# Fitting a minibinder to the strand edge of a DUF1488 protein

The edge of a β-sheet offers backbone hydrogen bonds to any strand that can line up with it, but water satisfies those groups too. A binder must also suit the side chains around the edge, here a mixture of acidic, aromatic and small aliphatic groups. That is the problem posed by our target, a DUF1488 family protein from Pseudomonadota.

Target sequence: MDNYQLVTSPLCRFVTTGGRTVRLEIYRGPDTDWTLEAVDEFNNSTVWDDLFATDQAALDEALRTIRDEGIDSLIGPPSGVHNGSAA

Starting minibinder, 69 residues: ELKEDIYVYDDGRVFIYIDADPDADVNDLKKIAKIFLDEKLKGYPPRLYTVRYYINGVLYVRNMTRKSR

Predicted structure:
Amino acid sequence: MDNYQLVTSPLCRFVTTGGRTVRLEIYRGPDTDWTLEAVDEFNNSTVWDDLFATDQAALDEALRTIRDEGIDSLIGPPSGVHNGSAA
Amino acid sequence: ELKEDIYVYDDGRVFIYIDADPDADVNDLKKIAKIFLDEKLKGYPPRLYTVRYYINGVLYVRNMTRKSR
């Protein structure tokens, strides 16, 4: 296998609060720490520029952000350019 | 057999070109590209990026915000 192997965490999940939902995506490359991404209902992404040593640490930071900063801090504009396939 | 190129411009536009096997999962390819983009963006400030993915000639567009803890 000469292709890049993506590792997806089983901790990925949807979080709904205050009528808003984000999809938490937690993943890494074969030799990298974990990437944390939150995707809103408008398909905007928030990607943390720090990597996490464990997938649990990534989830903890996402939940801390939602608790302390509000889920609206992860919701982008509804009027973005959407010329590609959804999802 | 994954070939990719990433171009980042000062105004926040990002272009990602991916050639992969036709049966590759597009969502996996986007995540792989984001991992490579993270390396390329080391030292850039957090901001909104407009990302265009050209995957085997098909365009996907997404707004992406880079966030610090």

The binder pairs its fourth strand with the target strand running through Ser45 and Val47, and lays its first helix against target Tyr4, Leu6 and Tyr27. Each candidate makes one swap in the template, meaning the best design so far. All structures and binding changes here are computed predictions, not laboratory observations.

## F36M

Binder Phe36, in the first helix, rests against target Tyr4. What does methionine here do to the predicted strength of the complex?

It weakens it, so Phe36 stays. The candidate cannot be placed on the target with confidence, leaving its contacts unknown. A flexible chain may be a poor substitute for one aromatic ring meeting another.

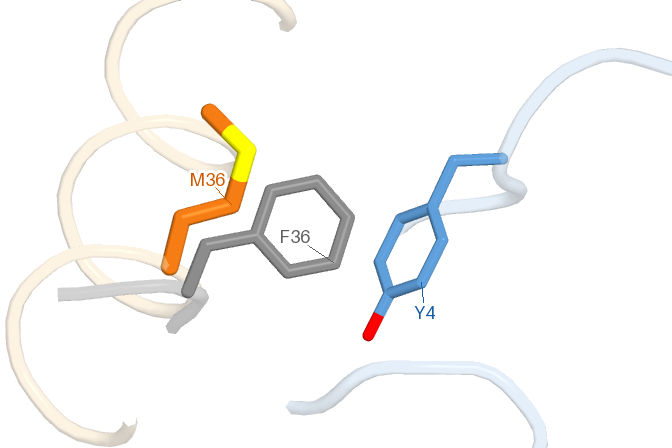
F36M is laid onto the template's pose beside target Tyr4, with the old side chain gray, the new one orange and the target residue blue. Here and below, any dashes link polar atoms that lie close in one sampled model; only those that persist from model to model count as bonds in the text.

## R66L

Binder Arg66, on the pairing strand, lies against target Asp49. Which way does the modelled affinity move with leucine?

It moves upward, and R66L enters the template. Leu66 still touches Asp49, while binder Lys67 gains contact with target Thr65. Binder Arg62 loses both its proximity to the like-charged target Arg23 and a hydrogen bond to target Ser45. Arg66 formed no salt bridge with Asp49, so leucine may supply useful packing with little sacrificed.

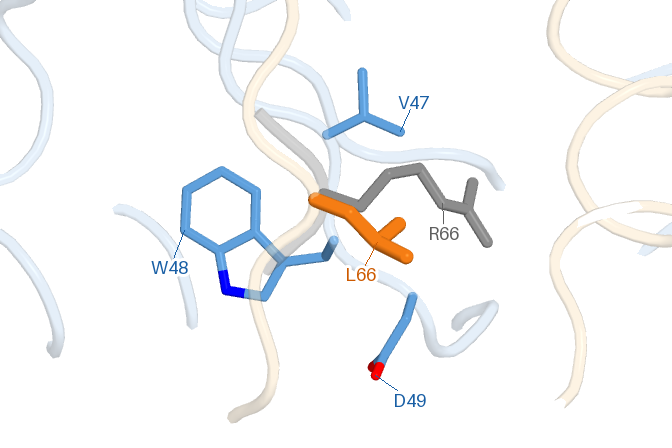
R66L is shown with target Val47, Trp48 and Asp49.

## F36I

This swap replaces binder Phe36, the partner of target Tyr4, with isoleucine. True or false: is the candidate expected to outperform the template?

False, it is predicted to underperform and is set aside. Ile36 keeps no steady contact with the target. Since methionine also falls short, the position probably needs the ring's reach and flat face as well as hydrophobicity.

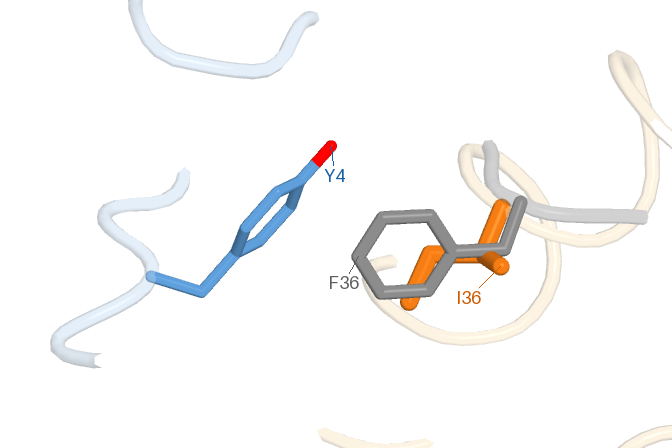
F36I is shown with target Tyr4.

## R52Y

Binder Arg52, on the third strand, has no lasting contact with the target. Does tyrosine here damage predicted binding?

No, binding improves in the model, and R52Y is carried forward. Tyr52 makes no steady contact either. Binder Ile32 loses touch with target Leu6, and binder Arg62 gives up its salt bridge to target Glu37 and its packing against target Ser45. These losses do not explain the gain, though tyrosine's liking for β-strands might help the binder's fold.

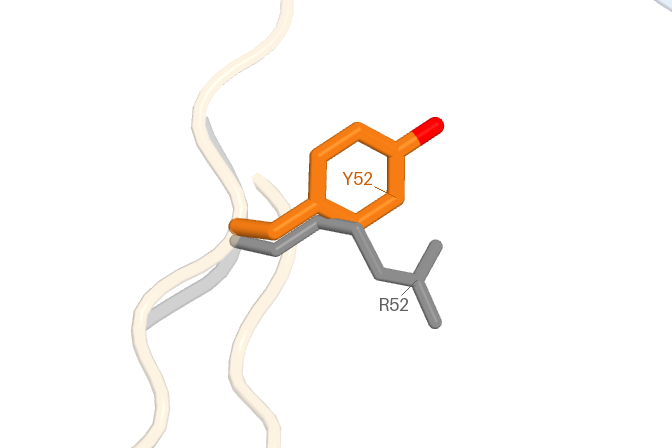
R52Y is shown with no target residue near enough to draw.

## K67F

Binder Lys67 lies across target Thr46, Trp48 and Thr65 and forms a salt bridge with target Glu69, while its backbone pairs with target Val47 and Asp49. How does a phenylalanine candidate stack up against the template?

It falls far behind in predicted binding and is dropped. Phe67 keeps the packing and backbone bonds and even touches Glu69, and binder Leu2 picks up target Met1. The salt bridge is gone, however, and the extra contact apparently cannot repay it.

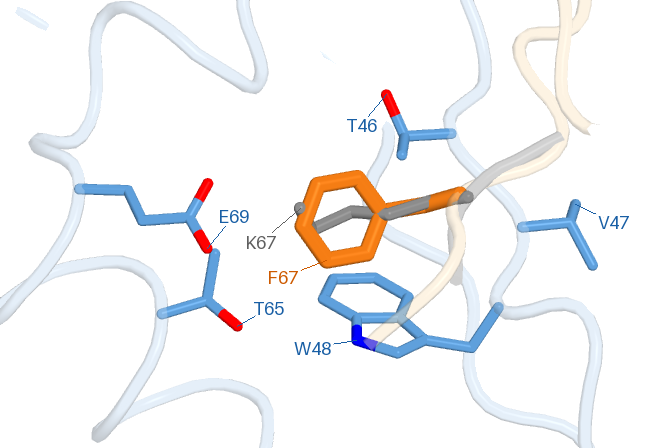
K67F is shown with target Thr46, Val47, Trp48, Thr65 and Glu69.

## S68K

Binder Ser68, just past the pairing strand, hydrogen-bonds to target Asp49. Would you expect lysine here to bind less or more avidly?

The two are predicted to bind about equally, so serine stays. Lys68 lies against Asp49 and replaces the hydrogen bond with a salt bridge. Near the chain's end, the cost of ordering a long side chain may cancel the attraction.

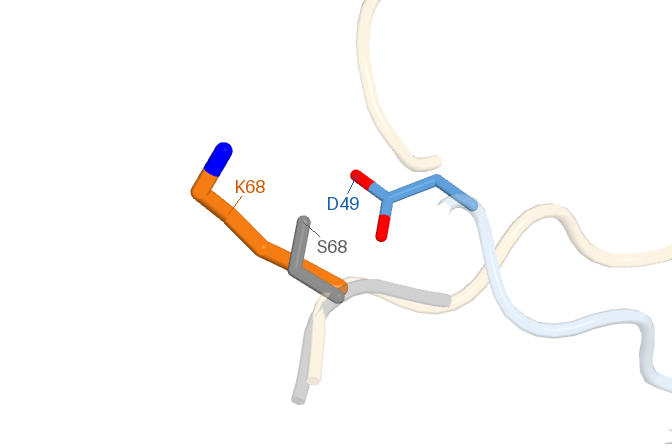
S68K is shown with target Asp49.

## K67M

Methionine resembles binder Lys67 in shape, without the charge that pairs with target Glu69. What does this swap do to the strength of the modelled complex?

It weakens it, and lysine remains. Met67 holds the backbone bonds and touches target Thr46, Trp48 and Leu74, but has no salt bridge. Binder Ser68 also loses its hydrogen bond to target Asp49. Binder Lys34 now meets target Tyr27 and binder Arg62 regains its bridge to target Glu37, yet these seem not to offset the missing charge.

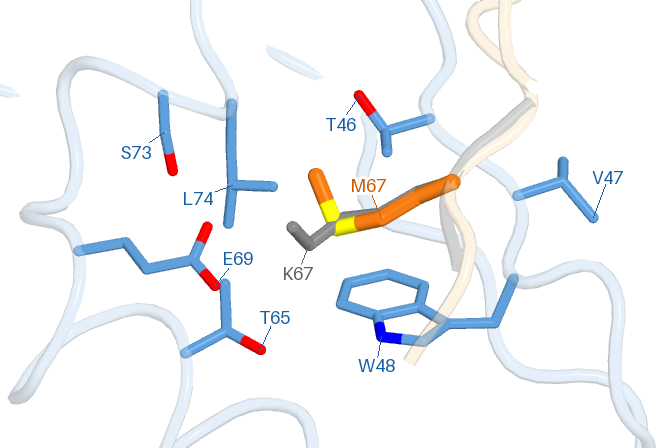
K67M is shown with target Thr46, Val47, Trp48, Thr65, Glu69, Ser73 and Leu74.

## D23N

Binder Asp23 sits in a loop without steady target contact. In which direction does computed affinity move with asparagine?

It stays about where it is, and the template is unchanged. Asn23 also has no regular partner, although binder Ile32 regains target Leu6. The charge here is probably too remote to matter.

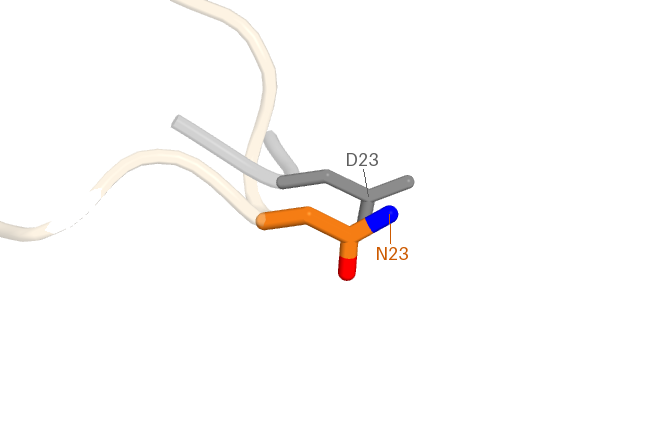
D23N is shown with no target residue within drawing range.

## K67R

Arginine now replaces binder Lys67, which reaches over target Trp48 to Glu69. Is it true that this candidate would outbind the template in the model?

No, the two roughly tie, and lysine is retained. Arg67 preserves the salt bridge, the backbone bonds and the packing on target Thr46 and Trp48, but comes near the like-charged target Arg64. Binder Ile32 again touches target Leu6. Set beside phenylalanine and methionine, arginine suggests that positive charge is the important feature.

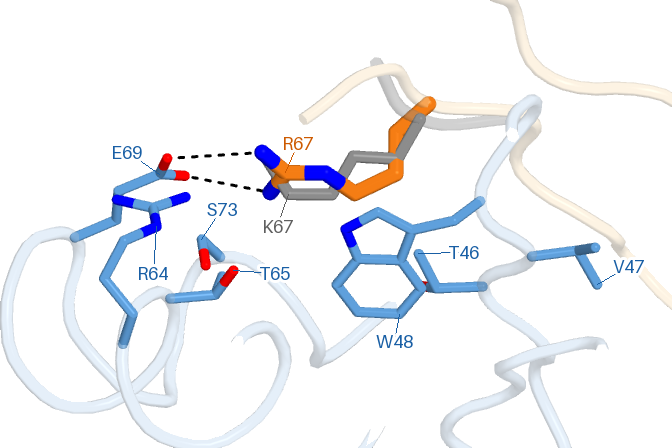
K67R is shown with target Thr46, Val47, Trp48, Arg64, Thr65, Glu69 and Ser73.

## L66N

Binder Leu66 leans on target Asp49. Does asparagine, similar in size but polar, harm predicted binding?

It does, so leucine stays. Asn66 only grazes target Val47 and Asp49, and binder Thr65 loses its packing against target Thr46. Asparagine is a poor strand former, and it may loosen the fit along the paired edge.

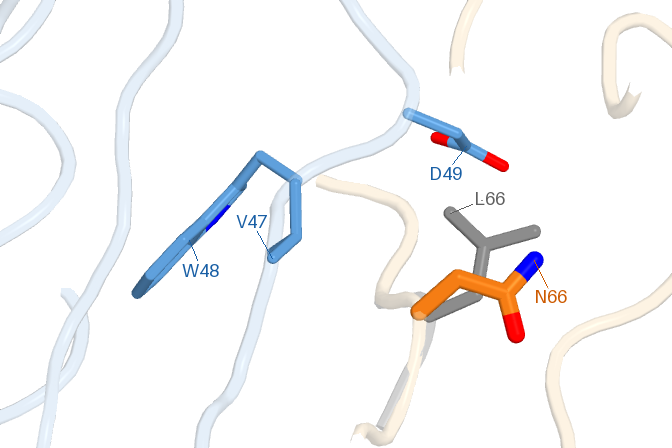
L66N is shown with target Val47, Trp48 and Asp49.

## E4I

Binder Glu4, on the first strand, makes no persistent target contact. Where does an isoleucine candidate stand against the template?

It comes out ahead in predicted binding, and E4I joins the template. Ile4 has no steady target partner either. Binder Ile32 and Phe36 gain contact with target Leu6 and Met1 respectively, while binder Thr65 loses its packing on target Thr46. The benefit is presumably indirect, perhaps from a firmer sheet or less negative charge facing an acidic target.

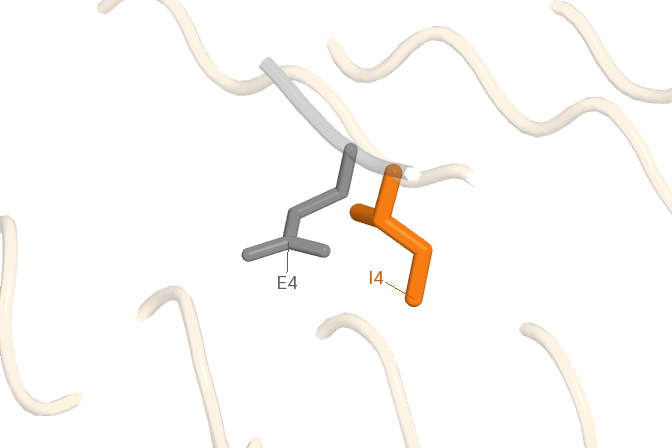
E4I is shown with no target residue close enough to include.

## L66H

Histidine takes the place of binder Leu66, next to target Asp49. Should this candidate be expected to bind less or more avidly?

It is predicted to bind far less avidly and is discarded. His66 still touches Asp49, and binder Lys31 gains packing on target Glu25. However, binder Asp38 loses its hydrogen bond to target Thr35, and binder Asn63 its packing on target Asn44. With arginine, asparagine and histidine all trailing leucine, an aliphatic side chain seems preferred, though the contacts hardly explain so large a drop.

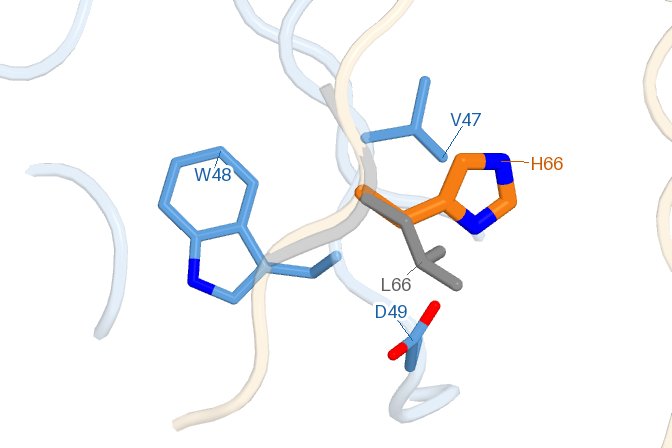
L66H is shown with target Val47, Trp48 and Asp49.

## R69Q

The binder's last residue, Arg69, touches target Phe52 and Glu61 and hydrogen-bonds to the backbone of target Leu51. What does glutamine do to the computed strength of the complex?

It weakens it, and arginine is kept. Gln69 still meets Phe52 and Glu61 but lacks the bond to Leu51, a plausible source of the loss.

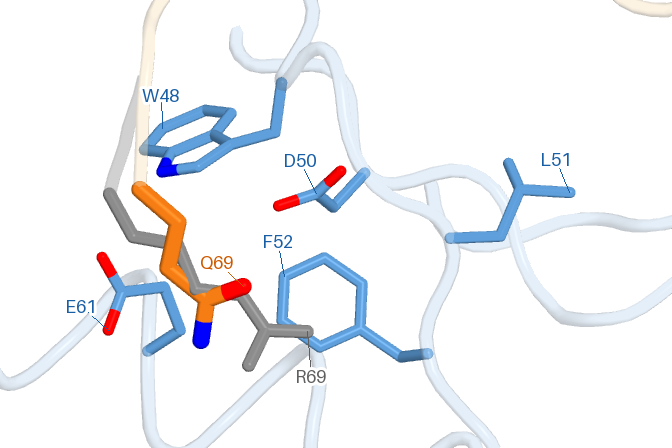
R69Q is shown with target Trp48, Asp50, Leu51, Phe52 and Glu61.

## K67L

Here leucine replaces binder Lys67, with its contacts to target Thr46, Trp48, Thr65 and Glu69. Which way does predicted affinity go?

It goes sharply downward, so the template stands. Leu67 retains Thr46, Trp48 and the backbone pairing but loses target Thr65 and the salt bridge. Binder Lys34 also stops packing against target Glu37. Again, hydrophobic contact appears unable to replace the charge pair.

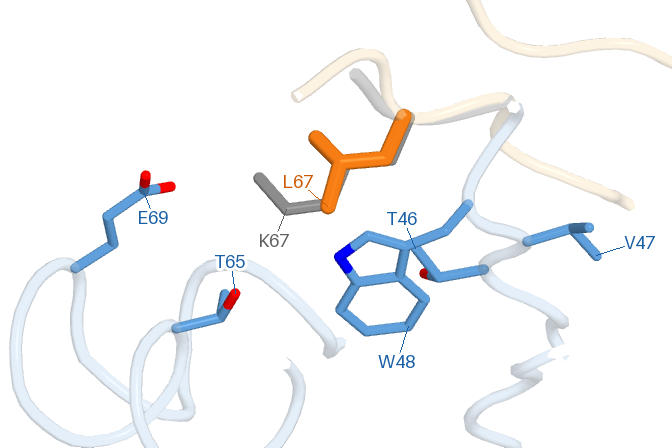
K67L is shown with target Thr46, Val47, Trp48, Thr65 and Glu69.

## D38L

Binder Asp38, in the first helix, hydrogen-bonds to target Thr35. True or false: would leucine here outperform the template in the model?

True, predicted binding improves, and D38L is adopted. Leu38 gives up the hydrogen bond and settles against target Val47, while binder Lys31 adds packing on target Glu25. The gain could reflect the hydrophobic contact, or the removal of a negative charge near target Asp49.

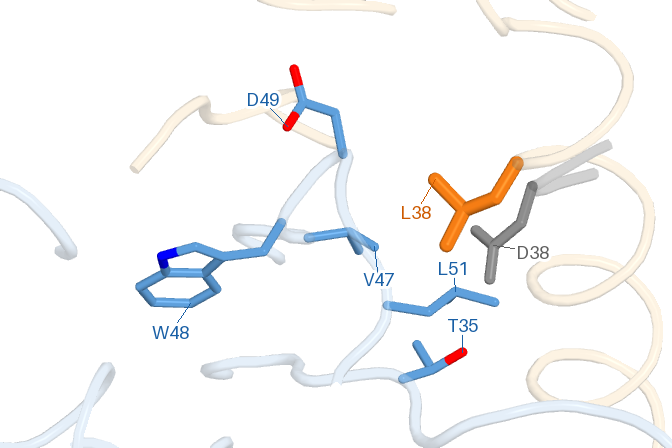
D38L is shown with target Thr35, Val47, Trp48, Asp49 and Leu51.

## L38N

Binder Leu38 now rests on target Val47. Does exchanging it for asparagine damage modelled binding?

No, predicted binding holds about steady, and leucine stays. Asn38 hydrogen-bonds to the backbone of target Trp48, and binder Arg69 gains a salt bridge with target Asp50. Two quite different neutral residues serve similarly, which suggests that shedding aspartate's charge matters more than adding hydrophobic surface.

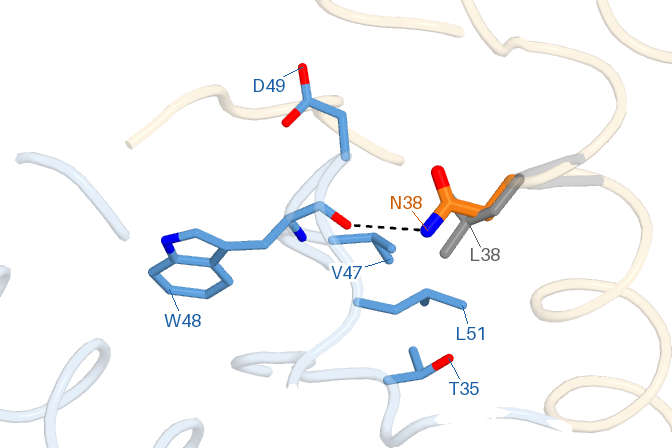
L38N is shown with target Thr35, Val47, Trp48, Asp49 and Leu51.

## S68P

Proline replaces binder Ser68, a hydrogen-bond partner of target Asp49. How does this candidate compare with the template?

The two are roughly level in predicted binding, so serine remains. Pro68 merely brushes target Trp48 and Asp49. As with lysine here, the result implies that serine's hydrogen bond is dispensable.

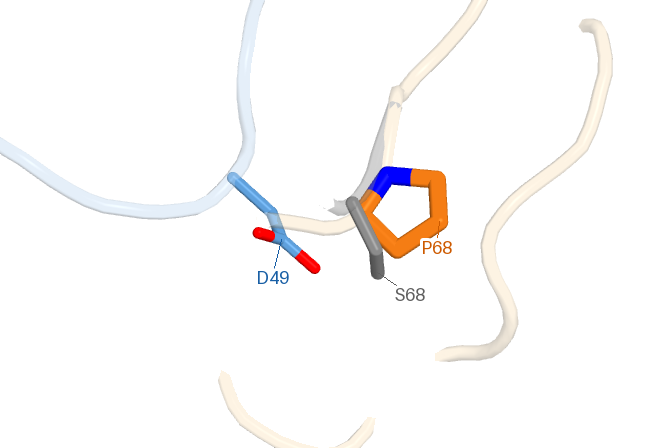
S68P is shown with target Asp49.

## R69N

In the current template, binder Arg69 touches target Phe52 and Glu61 without a bond to target Leu51. Would you predict less or more avid binding with asparagine?

The computed answer is about equally avid, and arginine stays. Asn69 touches only Glu61. The contrast with glutamine may arise because this template has no Leu51 bond to lose, so the two swaps are not directly comparable.

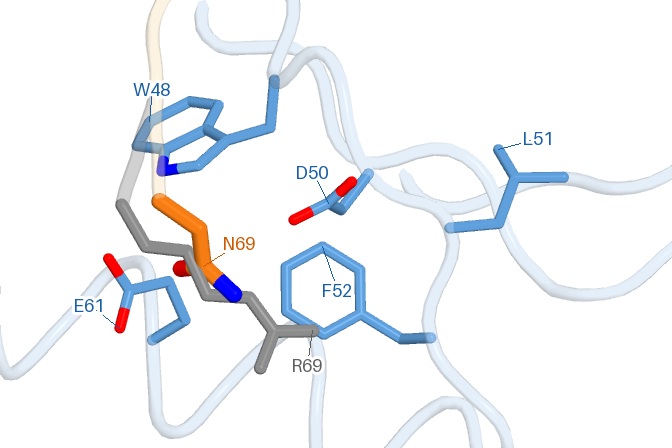
R69N is shown with target Trp48, Asp50, Leu51, Phe52 and Glu61.

## E4I+D38L+R52Y+R66L

The best design of the series carries these four swaps. It is predicted to bind far better than the start, and its interface is modelled with confidence.

Final sequence: ELKIDIYVYDDGRVFIYIDADPDADVNDLKKIAKIFLLEKLKGYPPRLYTVYYYINGVLYVRNMTLKSR

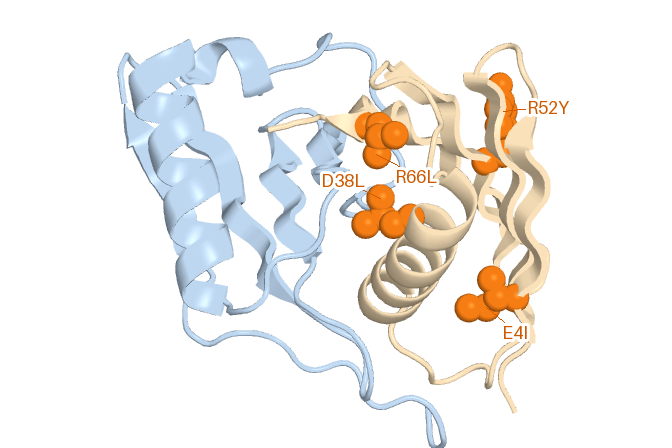
The whole final complex is shown with the target pale blue, the binder pale orange and the side chains that differ from the start as orange spheres.

## What this target wants

The predictions favor a binder strand whose residues 63, 65 and 67 pair with the backbone of target Ser45, Val47 and Asp49. Binder position 67 needs a long, positive side chain, lysine or arginine, to cross target Trp48 and reach Glu69. Position 66 does best with leucine among the residues tried.

On the binder's helix, the predictions favor phenylalanine at 36 against target Tyr4, and a neutral residue at 38, either leucine or asparagine. Binder Lys31 and Lys34 bridge to target Glu25 and Glu37, though no swap tests them. Away from the interface, binder Ile4 and Tyr52 help, possibly by supporting the fold. Positions 23 and 68 tolerate the swaps tried, while arginine is the safer choice at 69.

The choices to avoid in the binder, by these predictions, are uncharged hydrophobic residues at 67, polar or charged ones at 66, methionine or isoleucine at 36, and aspartate at 38.